# Side-chain replacements in a nanobody designed against Na(+)-translocating NADH-quinone reductase subunit B

The target was Na(+)-translocating NADH-quinone reductase subunit B from Gammaproteobacteria, possibly a single domain of it: MPISLTHLKMQLKVEKVVFHSLDLSLYQVSAVVGGQELLVTDDDGKPLRDHSLHGLQKHFKAVRAESHVLRQQSAYDEMVGHNHSAADNTMEIPIAINPMV

The starting binder was a 126-residue nanobody (VHH): EVQLVESGGGLVQAGDSLRLSCTASGRTSGINAMAWFRQAPGKEREFVSVISLRNDVTDYADSVRGRFSISADSAKNTVYLQMNSLKPEDTAVYYCAVTVRLVVIDVRLAKTYSHWGQGTQVTVSS

The predicted pose of the binder on its target:
Amino acid sequence: MPISLTHLKMQLKVEKVVFHSLDLSLYQVSAVVGGQELLVTDDDGKPLRDHSLHGLQKHFKAVRAESHVLRQQSAYDEMVGHNHSAADNTMEIPIAINPMV
Amino acid sequence: EVQLVESGGGLVQAGDSLRLSCTASGRTSGINAMAWFRQAPGKEREFVSVISLRNDVTDYADSVRGRFSISADSAKNTVYLQMNSLKPEDTAVYYCAVTVRLVVIDVRLAKTYSHWGQGTQVTVSS
Repeated sequence: MPISLTHLKMQLKVEKVVFHSLDLSLYQVSAVVGGQELLVTDDDGKPLRDHSLHGLQKHFKAVRAESHVLRQQSAYDEMVGHNHSAADNTMEIPIAINPMV
Repeated sequence: EVQLVESGGGLVQAGDSLRLSCTASGRTSGINAMAWFRQAPGKEREFVSVISLRNDVTDYADSVRGRFSISADSAKNTVYLQMNSLKPEDTAVYYCAVTVRLVVIDVRLAKTYSHWGQGTQVTVSS
């Protein structure tokens, strides 16, 4: 279930904004609202994407979020088979909500 | 309880402008967003516009985007709908609505809104 950035900005509380790397230099974003993770879109329903993580993050200045994270998949770790606490090969890296330039 | 009173409706010609207002009174402290819906005779009530009282973020139905402008005076719990370039298709009863929900994912849906005004008639003749 998607949510537009416009509607996301209207939420009183957003638990988490999750940035996803899709390709070498392309990012998209989801948000956790009311315990549900929703893909963030523009007003036309198309996924909000940017080639810059910082550029994408700027759109969320008006979003009252408790945290921002970068979610990454580690296919190399999965292929090598070294696995202890990271068996799901998904990592979330906290990032600053209001980064300084 | 919240009470909503709309005003500013009337009869105008195509191309004219009107400004609607809606004031919330009573237990208003929980209001998060205020919206306008409209209902033409024989049709279902449809979303027109919404504004967040927290940060003045707005949304509009595609049929009115660029012609209508919503604004709020949060200190007075009042919302305004400036309607420009009116068309006969804009003829409807316009209703003000509010939501007190913390999560308002479905802001364009009537079910999101808990309290409604009695409506004000807007008639646009060609």

Numbering ran sequentially along each chain, without an antibody scheme. The site on the target included helical residues Thr6, His7, Lys9 and Met10, the following loop residues Gln11 and Leu12, and strand residues Ile3, Val33 and Leu38. The nanobody met it mainly through CDR2 and CDR3. Nothing was measured: all structures and binding outcomes were computed.

Each design was built from, and compared with, the best one up to that point, called the working design.

## Design 1

Three replacements were made: leucine 53 to arginine in CDR2, and leucine 102 to serine and valine 104 to isoleucine in CDR3. Leu53 had no persistent contact, Leu102 lay against target Leu12, and Val104 rested on target Met10 while its backbone hydrogen-bonded to target Gln11. As a result of these replacements, predicted affinity increased, and this became the working design.

Arg53 stayed clear of the target, Ser102 only grazed target Gln11 and Leu12, and Ile104 kept the valine's contacts. Binder Arg54 gained a hydrogen bond to the backbone of target Ala62. Isoleucine's extra carbon may have fitted the methionine better, but no replacement could be credited individually.

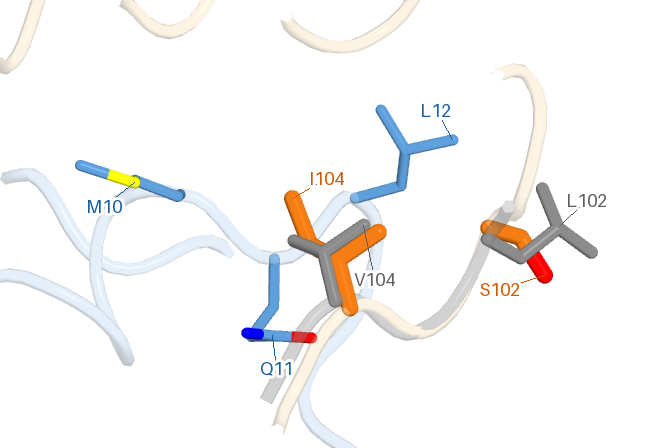
Valine 104 to isoleucine and leucine 102 to serine, with old side chains in gray, new ones in orange, and target Met10, Gln11 and Leu12 in blue. These views use one predicted model apiece and draw its polar contacts as dashes; the description keeps to bonds found in a majority of the models.

## Design 2

The replacement was isoleucine 105 to asparagine, at a CDR3 position that lay on target Val33 and Leu38. It was likely, relative to the working design, to be highly detrimental to binding and was discarded.

No reliable bound structure emerged. A polar amide facing these aliphatic side chains would give up water without finding hydrogen-bond partners, which probably explained the loss.

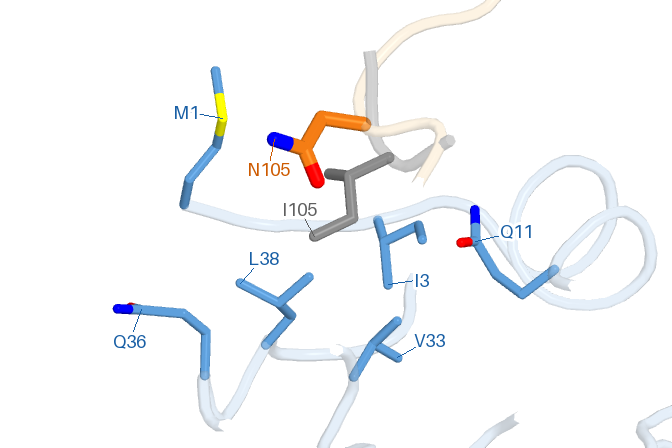
Isoleucine 105 to asparagine, with target residues including Ile3, Val33 and Leu38.

## Design 3

This design changed serine 102 to aspartate, where the serine lightly touched target Gln11 and Leu12. The replacement was expected to weaken the complex and was not kept.

Asp102 made the same marginal contacts. Elsewhere, binder Asn32 left target Leu12, and binder Arg54 lost its hydrogen bonds to the backbone of target Lys9 and Ala62. A charge beside the nonpolar leucine may have unsettled the neighboring loops.

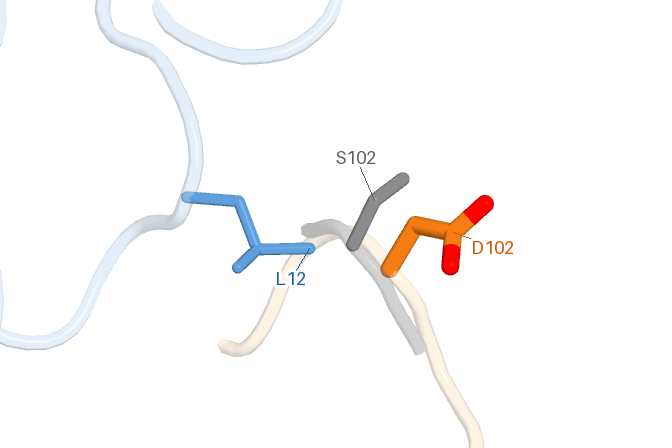
Serine 102 to aspartate, beside target Leu12.

## Design 4

The change was valine 107 to leucine, at a CDR3 position resting on target His7 and Met10. Predicted binding, given this replacement, dropped sharply, and the valine was retained.

The variant could not be placed on the target with confidence. Leucine is also nonpolar but is longer and branches farther from the backbone, so the space against the helix may have been too tight.

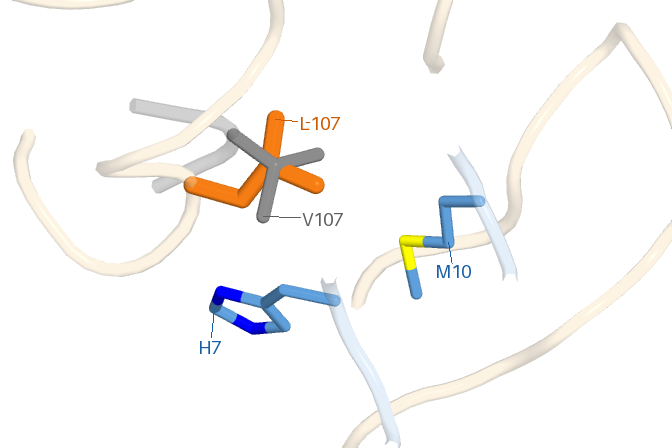
Valine 107 to leucine, with target His7 and Met10.

## Design 5

The replacement was arginine 54 to tyrosine, in CDR2. The arginine hydrogen-bonded to the backbone of target Lys9 and Ala62 and lay against target Leu12 and Arg64. Predicted binding after the replacement was stronger, and this became the working design.

Tyr54 only brushed target Arg64, so new contacts did not explain the gain. Removing a positive charge from beside that arginine may have relieved enough repulsion to outweigh the lost hydrogen bonds.

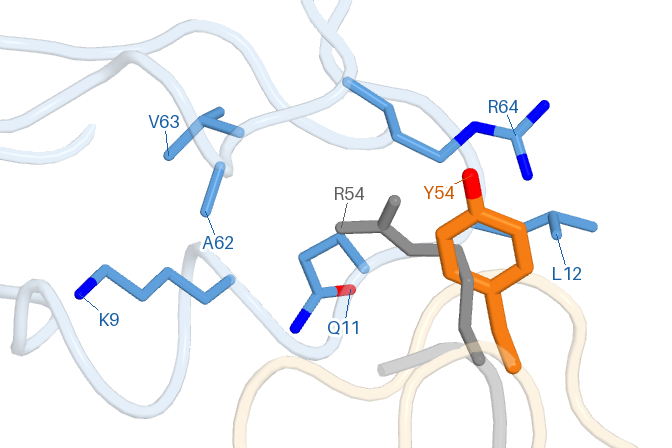
Arginine 54 to tyrosine, with target residues including Lys9, Leu12, Ala62 and Arg64.

## Design 6

This design combined asparagine 55 to glutamine, isoleucine 104 to leucine and isoleucine 105 to phenylalanine. Asn55, in CDR2, hydrogen-bonded to the backbone of target Lys9. Ile104 contacted target Met10 and Gln11, and Ile105 covered target Val33 and Leu38. As a result of the replacements, computed affinity decreased, and none was kept.

Gln55 lost the hydrogen bond and leaned on target Arg64. Leu104 kept its predecessor's contacts, while Phe105 additionally reached target Gln36. Binder Val50, Asp59 and Val103 lost their packing against target Met10, His7 and Gly34, respectively. The longer amide or the bulky ring may have shifted the binder, although their effects were not separated.

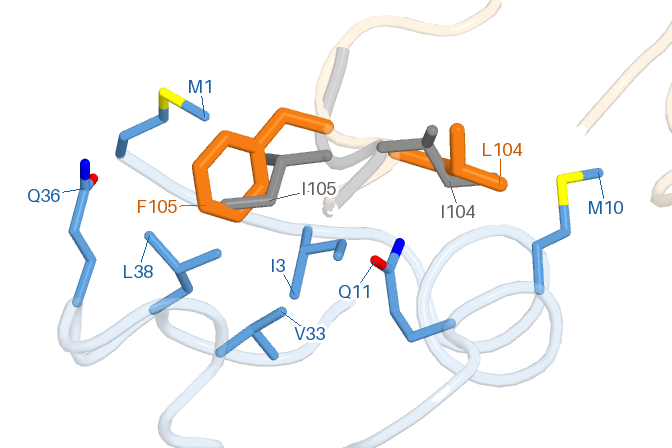
Isoleucine 105 to phenylalanine and isoleucine 104 to leucine, with target residues including Met10, Val33, Gln36 and Leu38.

## Design 7

The replacement was threonine 112 to tyrosine, at a CDR3 position with no lasting target contact. It was judged likely to be strongly detrimental to binding, and the working design stood.

Tyr112 did not engage the target either. Binder Val103 and Ile105 gained contact with target Val33 and Met1, respectively, but Asp59, Ile104 and Ile105 no longer packed against target His7, Met10 and Val33, in that order. The effect seemed indirect, perhaps because the large ring reshaped CDR3.

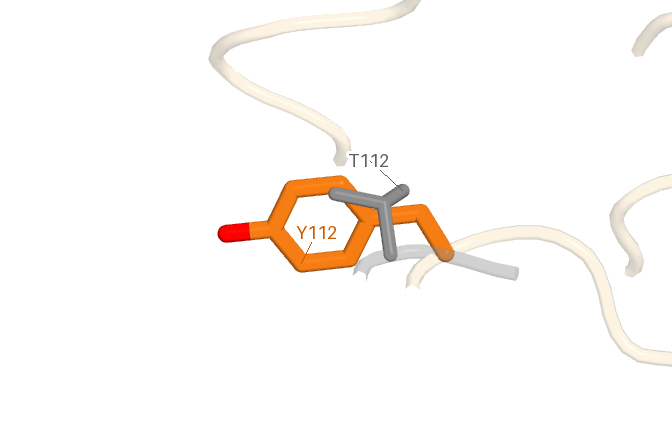
Threonine 112 to tyrosine, with no target residue close enough to be drawn.

## Design 8

CDR3 received isoleucine 105 to leucine, valine 107 to threonine and arginine 108 to glycine. Ile105 lay on target Val33 and Leu38, Val107 on target His7 and Met10, and Arg108 on target His7. Together the replacements were expected to weaken the complex greatly, and they were dropped.

The binding mode became uncertain. Altered branching at 105, a hydroxyl in the nonpolar contact at 107 and a more flexible backbone at 108 were all plausible causes.

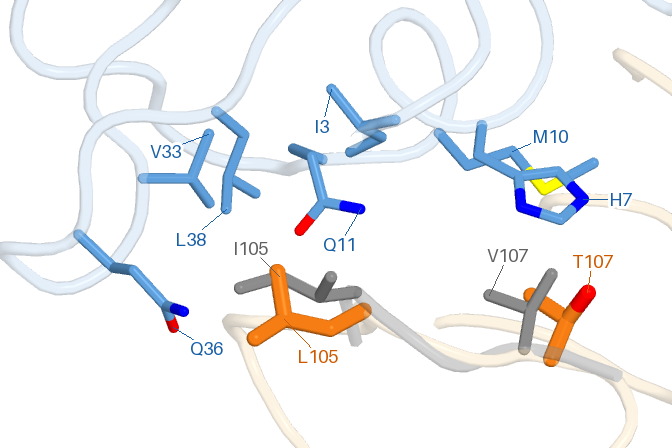
Isoleucine 105 to leucine and valine 107 to threonine, with target residues including His7, Met10, Val33 and Leu38.

## Design 9

The replacements were serine 52 to aspartate and aspartate 59 to serine in CDR2, with isoleucine 105 to valine. Ser52 touched target Met10, Asp59 packed against and hydrogen-bonded to target His7, and Ile105 contacted target Val33 and Leu38. Modelled binding, given this combination, fell steeply, and it was not adopted.

No dependable complex was obtained. A carboxylate against the methionine could have been costly, and shorter side chains at 59 and 105 could have left gaps, but the contributions were not resolved.

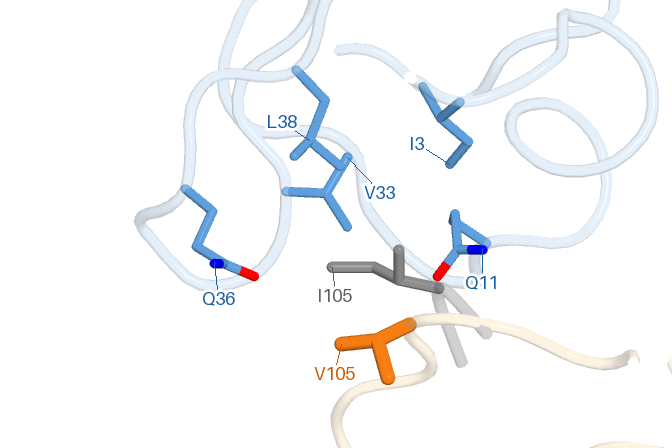
Isoleucine 105 to valine, laid onto the earlier design's pose, with target residues including Ile3, Val33 and Leu38.

## Design 10

This design combined tyrosine 54 to arginine, isoleucine 104 to valine and isoleucine 105 to leucine. Tyr54 skimmed target Arg64, Ile104 contacted target Met10 and Gln11, and Ile105 sat on target Val33 and Leu38. Predicted binding after these replacements was much weaker, and the working design was unchanged.

The variant had no trustworthy placement. Arg54 and Val104 had both been present in the starting complex, so suspicion fell on the shape of Leu105, although it was not tested alone.

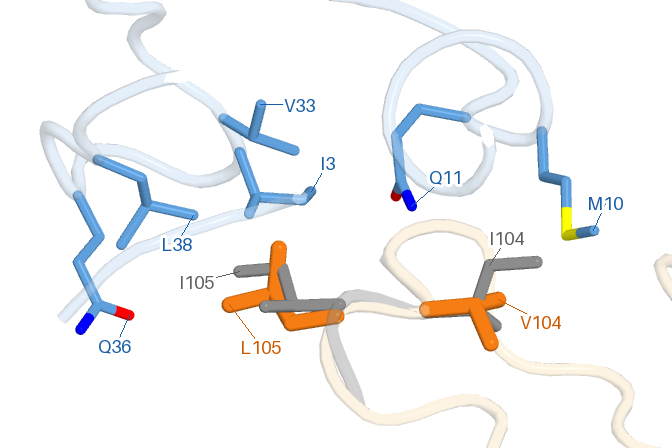
Isoleucine 105 to leucine and isoleucine 104 to valine, with target residues including Met10, Gln11, Val33 and Leu38.

## Design 11

The replacements were valine 50 to alanine, aspartate 59 to tyrosine and aspartate 106 to threonine. Val50, in CDR2, lay on target Met10, Asp59 hydrogen-bonded to target His7, and Asp106, in CDR3, grazed target Met1. As a result of the changes, predicted affinity decreased greatly, and they were discarded.

The bound arrangement could not be established. Tyrosine may have crowded the histidine, and alanine may have left the methionine less covered, but neither explanation was isolated.

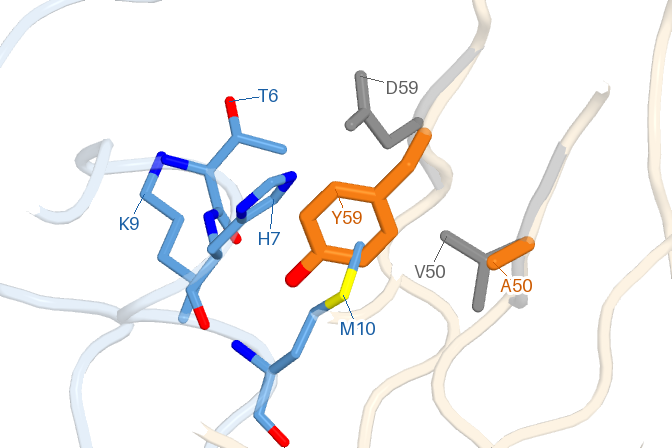
Aspartate 59 to tyrosine and valine 50 to alanine, laid onto the earlier design's pose, with target Thr6, His7, Lys9 and Met10.

## Design 12

Here aspartate 59 to serine was made alone, at the position that packed against and hydrogen-bonded to target His7. The replacement was likely to be detrimental to binding, relative to the working design, and was not kept.

Ser59 preserved a hydrogen bond to the histidine but not the packing. Binder Ile104 and Val107 also left target Met10, and Ile105 left target Val33. A hydrogen bond alone thus seemed insufficient, and aspartate's reach or charge may have helped seat the whole binder.

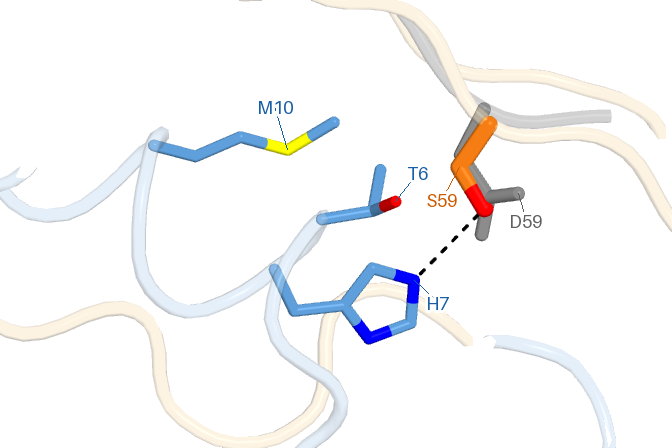
Aspartate 59 to serine, with target Thr6, His7 and Met10.

## Design 13

This design combined asparagine 32 to serine in CDR1 with threonine 99 to serine and valine 103 to threonine in CDR3. Asn32 and Thr99 had no persistent target contact, while Val103 lay against target Gly34. The replacements were expected to strengthen the complex, and this became the working design.

Neither serine engaged the target, and Thr103 rested on target Val33. Binder Ser52 gained a hydrogen bond to the backbone of target Met10, Tyr54 settled on target Gln11, and Asn55 reached target Met10, which binder Val50 and Val107 no longer touched. The smaller side chains may have let the loops reseat, but the gain could be assigned only to the set.

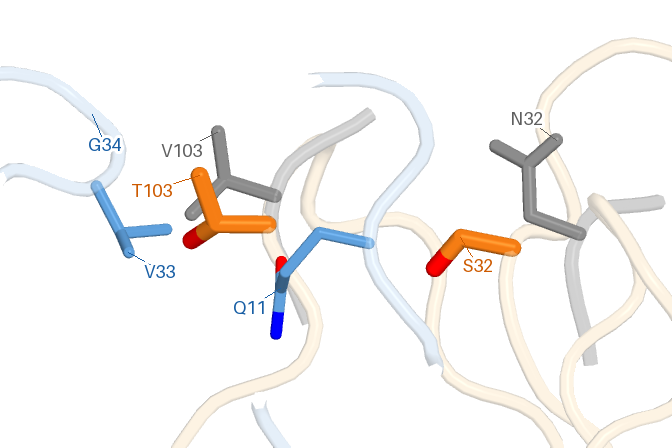
Valine 103 to threonine and asparagine 32 to serine, with target Gln11, Val33 and Gly34.

## Design 14

The replacements were tyrosine 54 to methionine, aspartate 59 to histidine and isoleucine 104 to leucine. Tyr54 now lay on target Gln11 and Leu12, Asp59 contacted target Thr6 and His7, and Ile104 contacted target Met10 and Gln11. Computed binding, given these replacements, dropped markedly, and they were set aside.

No convincing bound structure resulted. Leu104 had kept its contacts in design 6, so losing the ring at 54 or exchanging the carboxylate at 59 for an imidazole seemed the likelier cause.

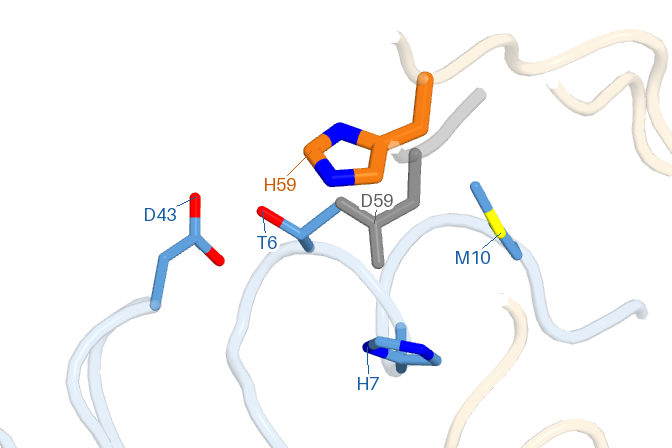
Aspartate 59 to histidine, with target Thr6, His7, Met10 and Asp43.

## Design 15

CDR2 received asparagine 55 to aspartate, valine 57 to tyrosine and aspartate 59 to phenylalanine. Asn55 hydrogen-bonded to the backbone of target Lys9 and touched target Met10, Val57 lay on both, and Asp59 contacted target Thr6 and His7. Predicted binding after the replacements was far weaker, and none was carried forward.

The variant lacked a reliable position on the target. The new rings may have crowded the helix, phenylalanine could not supply the hydrogen bond to target His7, and aspartate lacks asparagine's donor group. Any of these could have contributed.

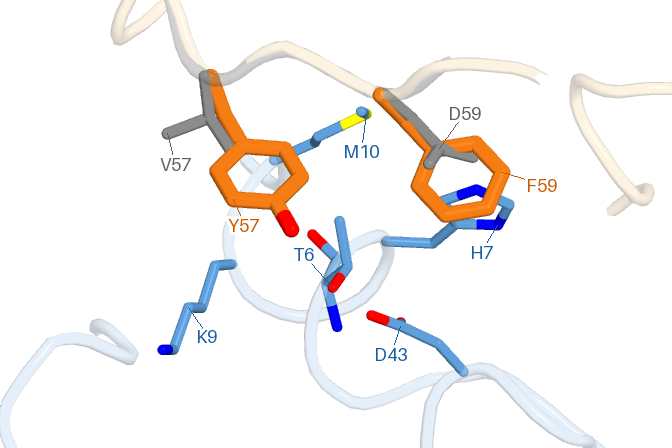
Valine 57 to tyrosine and aspartate 59 to phenylalanine, laid onto the earlier design's pose, with target residues including Thr6, His7, Lys9 and Met10.

## Design 16

This design combined serine 52 to glutamine, tyrosine 54 to isoleucine and threonine 103 to isoleucine. Ser52 touched target Met10 and hydrogen-bonded to its backbone, Tyr54 lay on target Gln11 and Leu12, and Thr103 touched target Val33. As a result of the replacements, modelled affinity decreased sharply, and the working design stood.

The complex could not be modelled with confidence. Glutamine may have been too long for the serine's close approach, though the changes at 54 and 103 could also have been responsible.

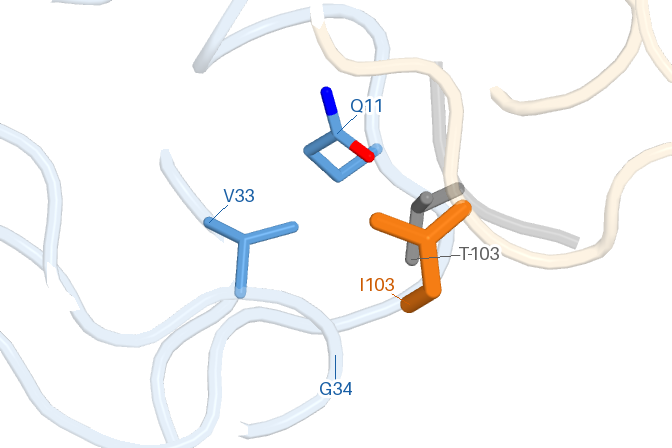
Threonine 103 to isoleucine, laid onto the earlier design's pose, with target Gln11, Val33 and Gly34.

## Design 17

The replacement was arginine 108 to glutamate, where the arginine lay against target His7. It was likely to be about neutral for binding and was not adopted.

Glu108 made only slight contact with the histidine, while binder Val50 regained target Met10 and Asn55 gained a hydrogen bond to the backbone of target Gln11. Tolerance of a charge reversal suggested that this position was peripheral.

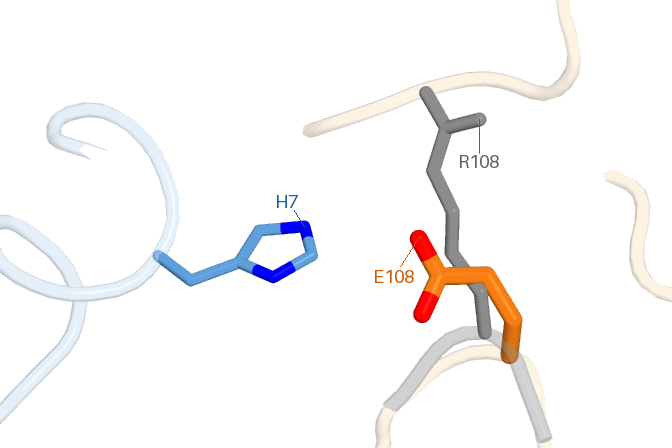
Arginine 108 to glutamate, beside target His7.

## The resulting binder and the target's preferences

The best design overall was design 13: EVQLVESGGGLVQAGDSLRLSCTASGRTSGISAMAWFRQAPGKEREFVSVISRYNDVTDYADSVRGRFSISADSAKNTVYLQMNSLKPEDTAVYYCAVSVRSTIIDVRLAKTYSHWGQGTQVTVSS

It carried Ser32, Arg53, Tyr54, Ser99, Ser102, Thr103 and Ile104 from designs 1, 5 and 13. It was predicted to bind far better than the starting nanobody, with moderate confidence in the modelled interface.

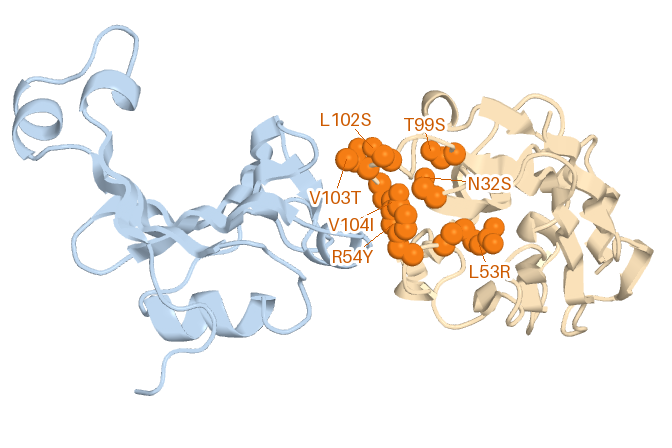
The whole final complex, with the target in pale blue, the binder in pale orange and side chains that differ from the start as orange spheres.

The predictions favored compact side chains around the target's helix. Binder Ser52, Asn55, Val57 and Ile104 surrounded target Met10, with Ser52, Asn55 and Ile104 also hydrogen-bonding to the target stretch from Lys9 to Gln11. Target His7 was best served by aspartate at binder position 59 and valine at 107, whereas 108 accepted either charge. The nonpolar patch of target Val33 and Leu38 favored isoleucine at 105, with Thr103 alongside. Near target Gln11, Leu12 and Arg64, tyrosine was preferred to arginine at 54, and serine to aspartate at 102.

Single replacements argued against a polar amide at 105, a longer side chain at 107, a shorter one at 59, and a bulky ring at 112, even though that position lay off the interface. Larger side chains at 52, rings at 57 or 59, and other nonpolar residues at 105 were also disfavored in the predictions, but only in combinations, so the case against them was less certain.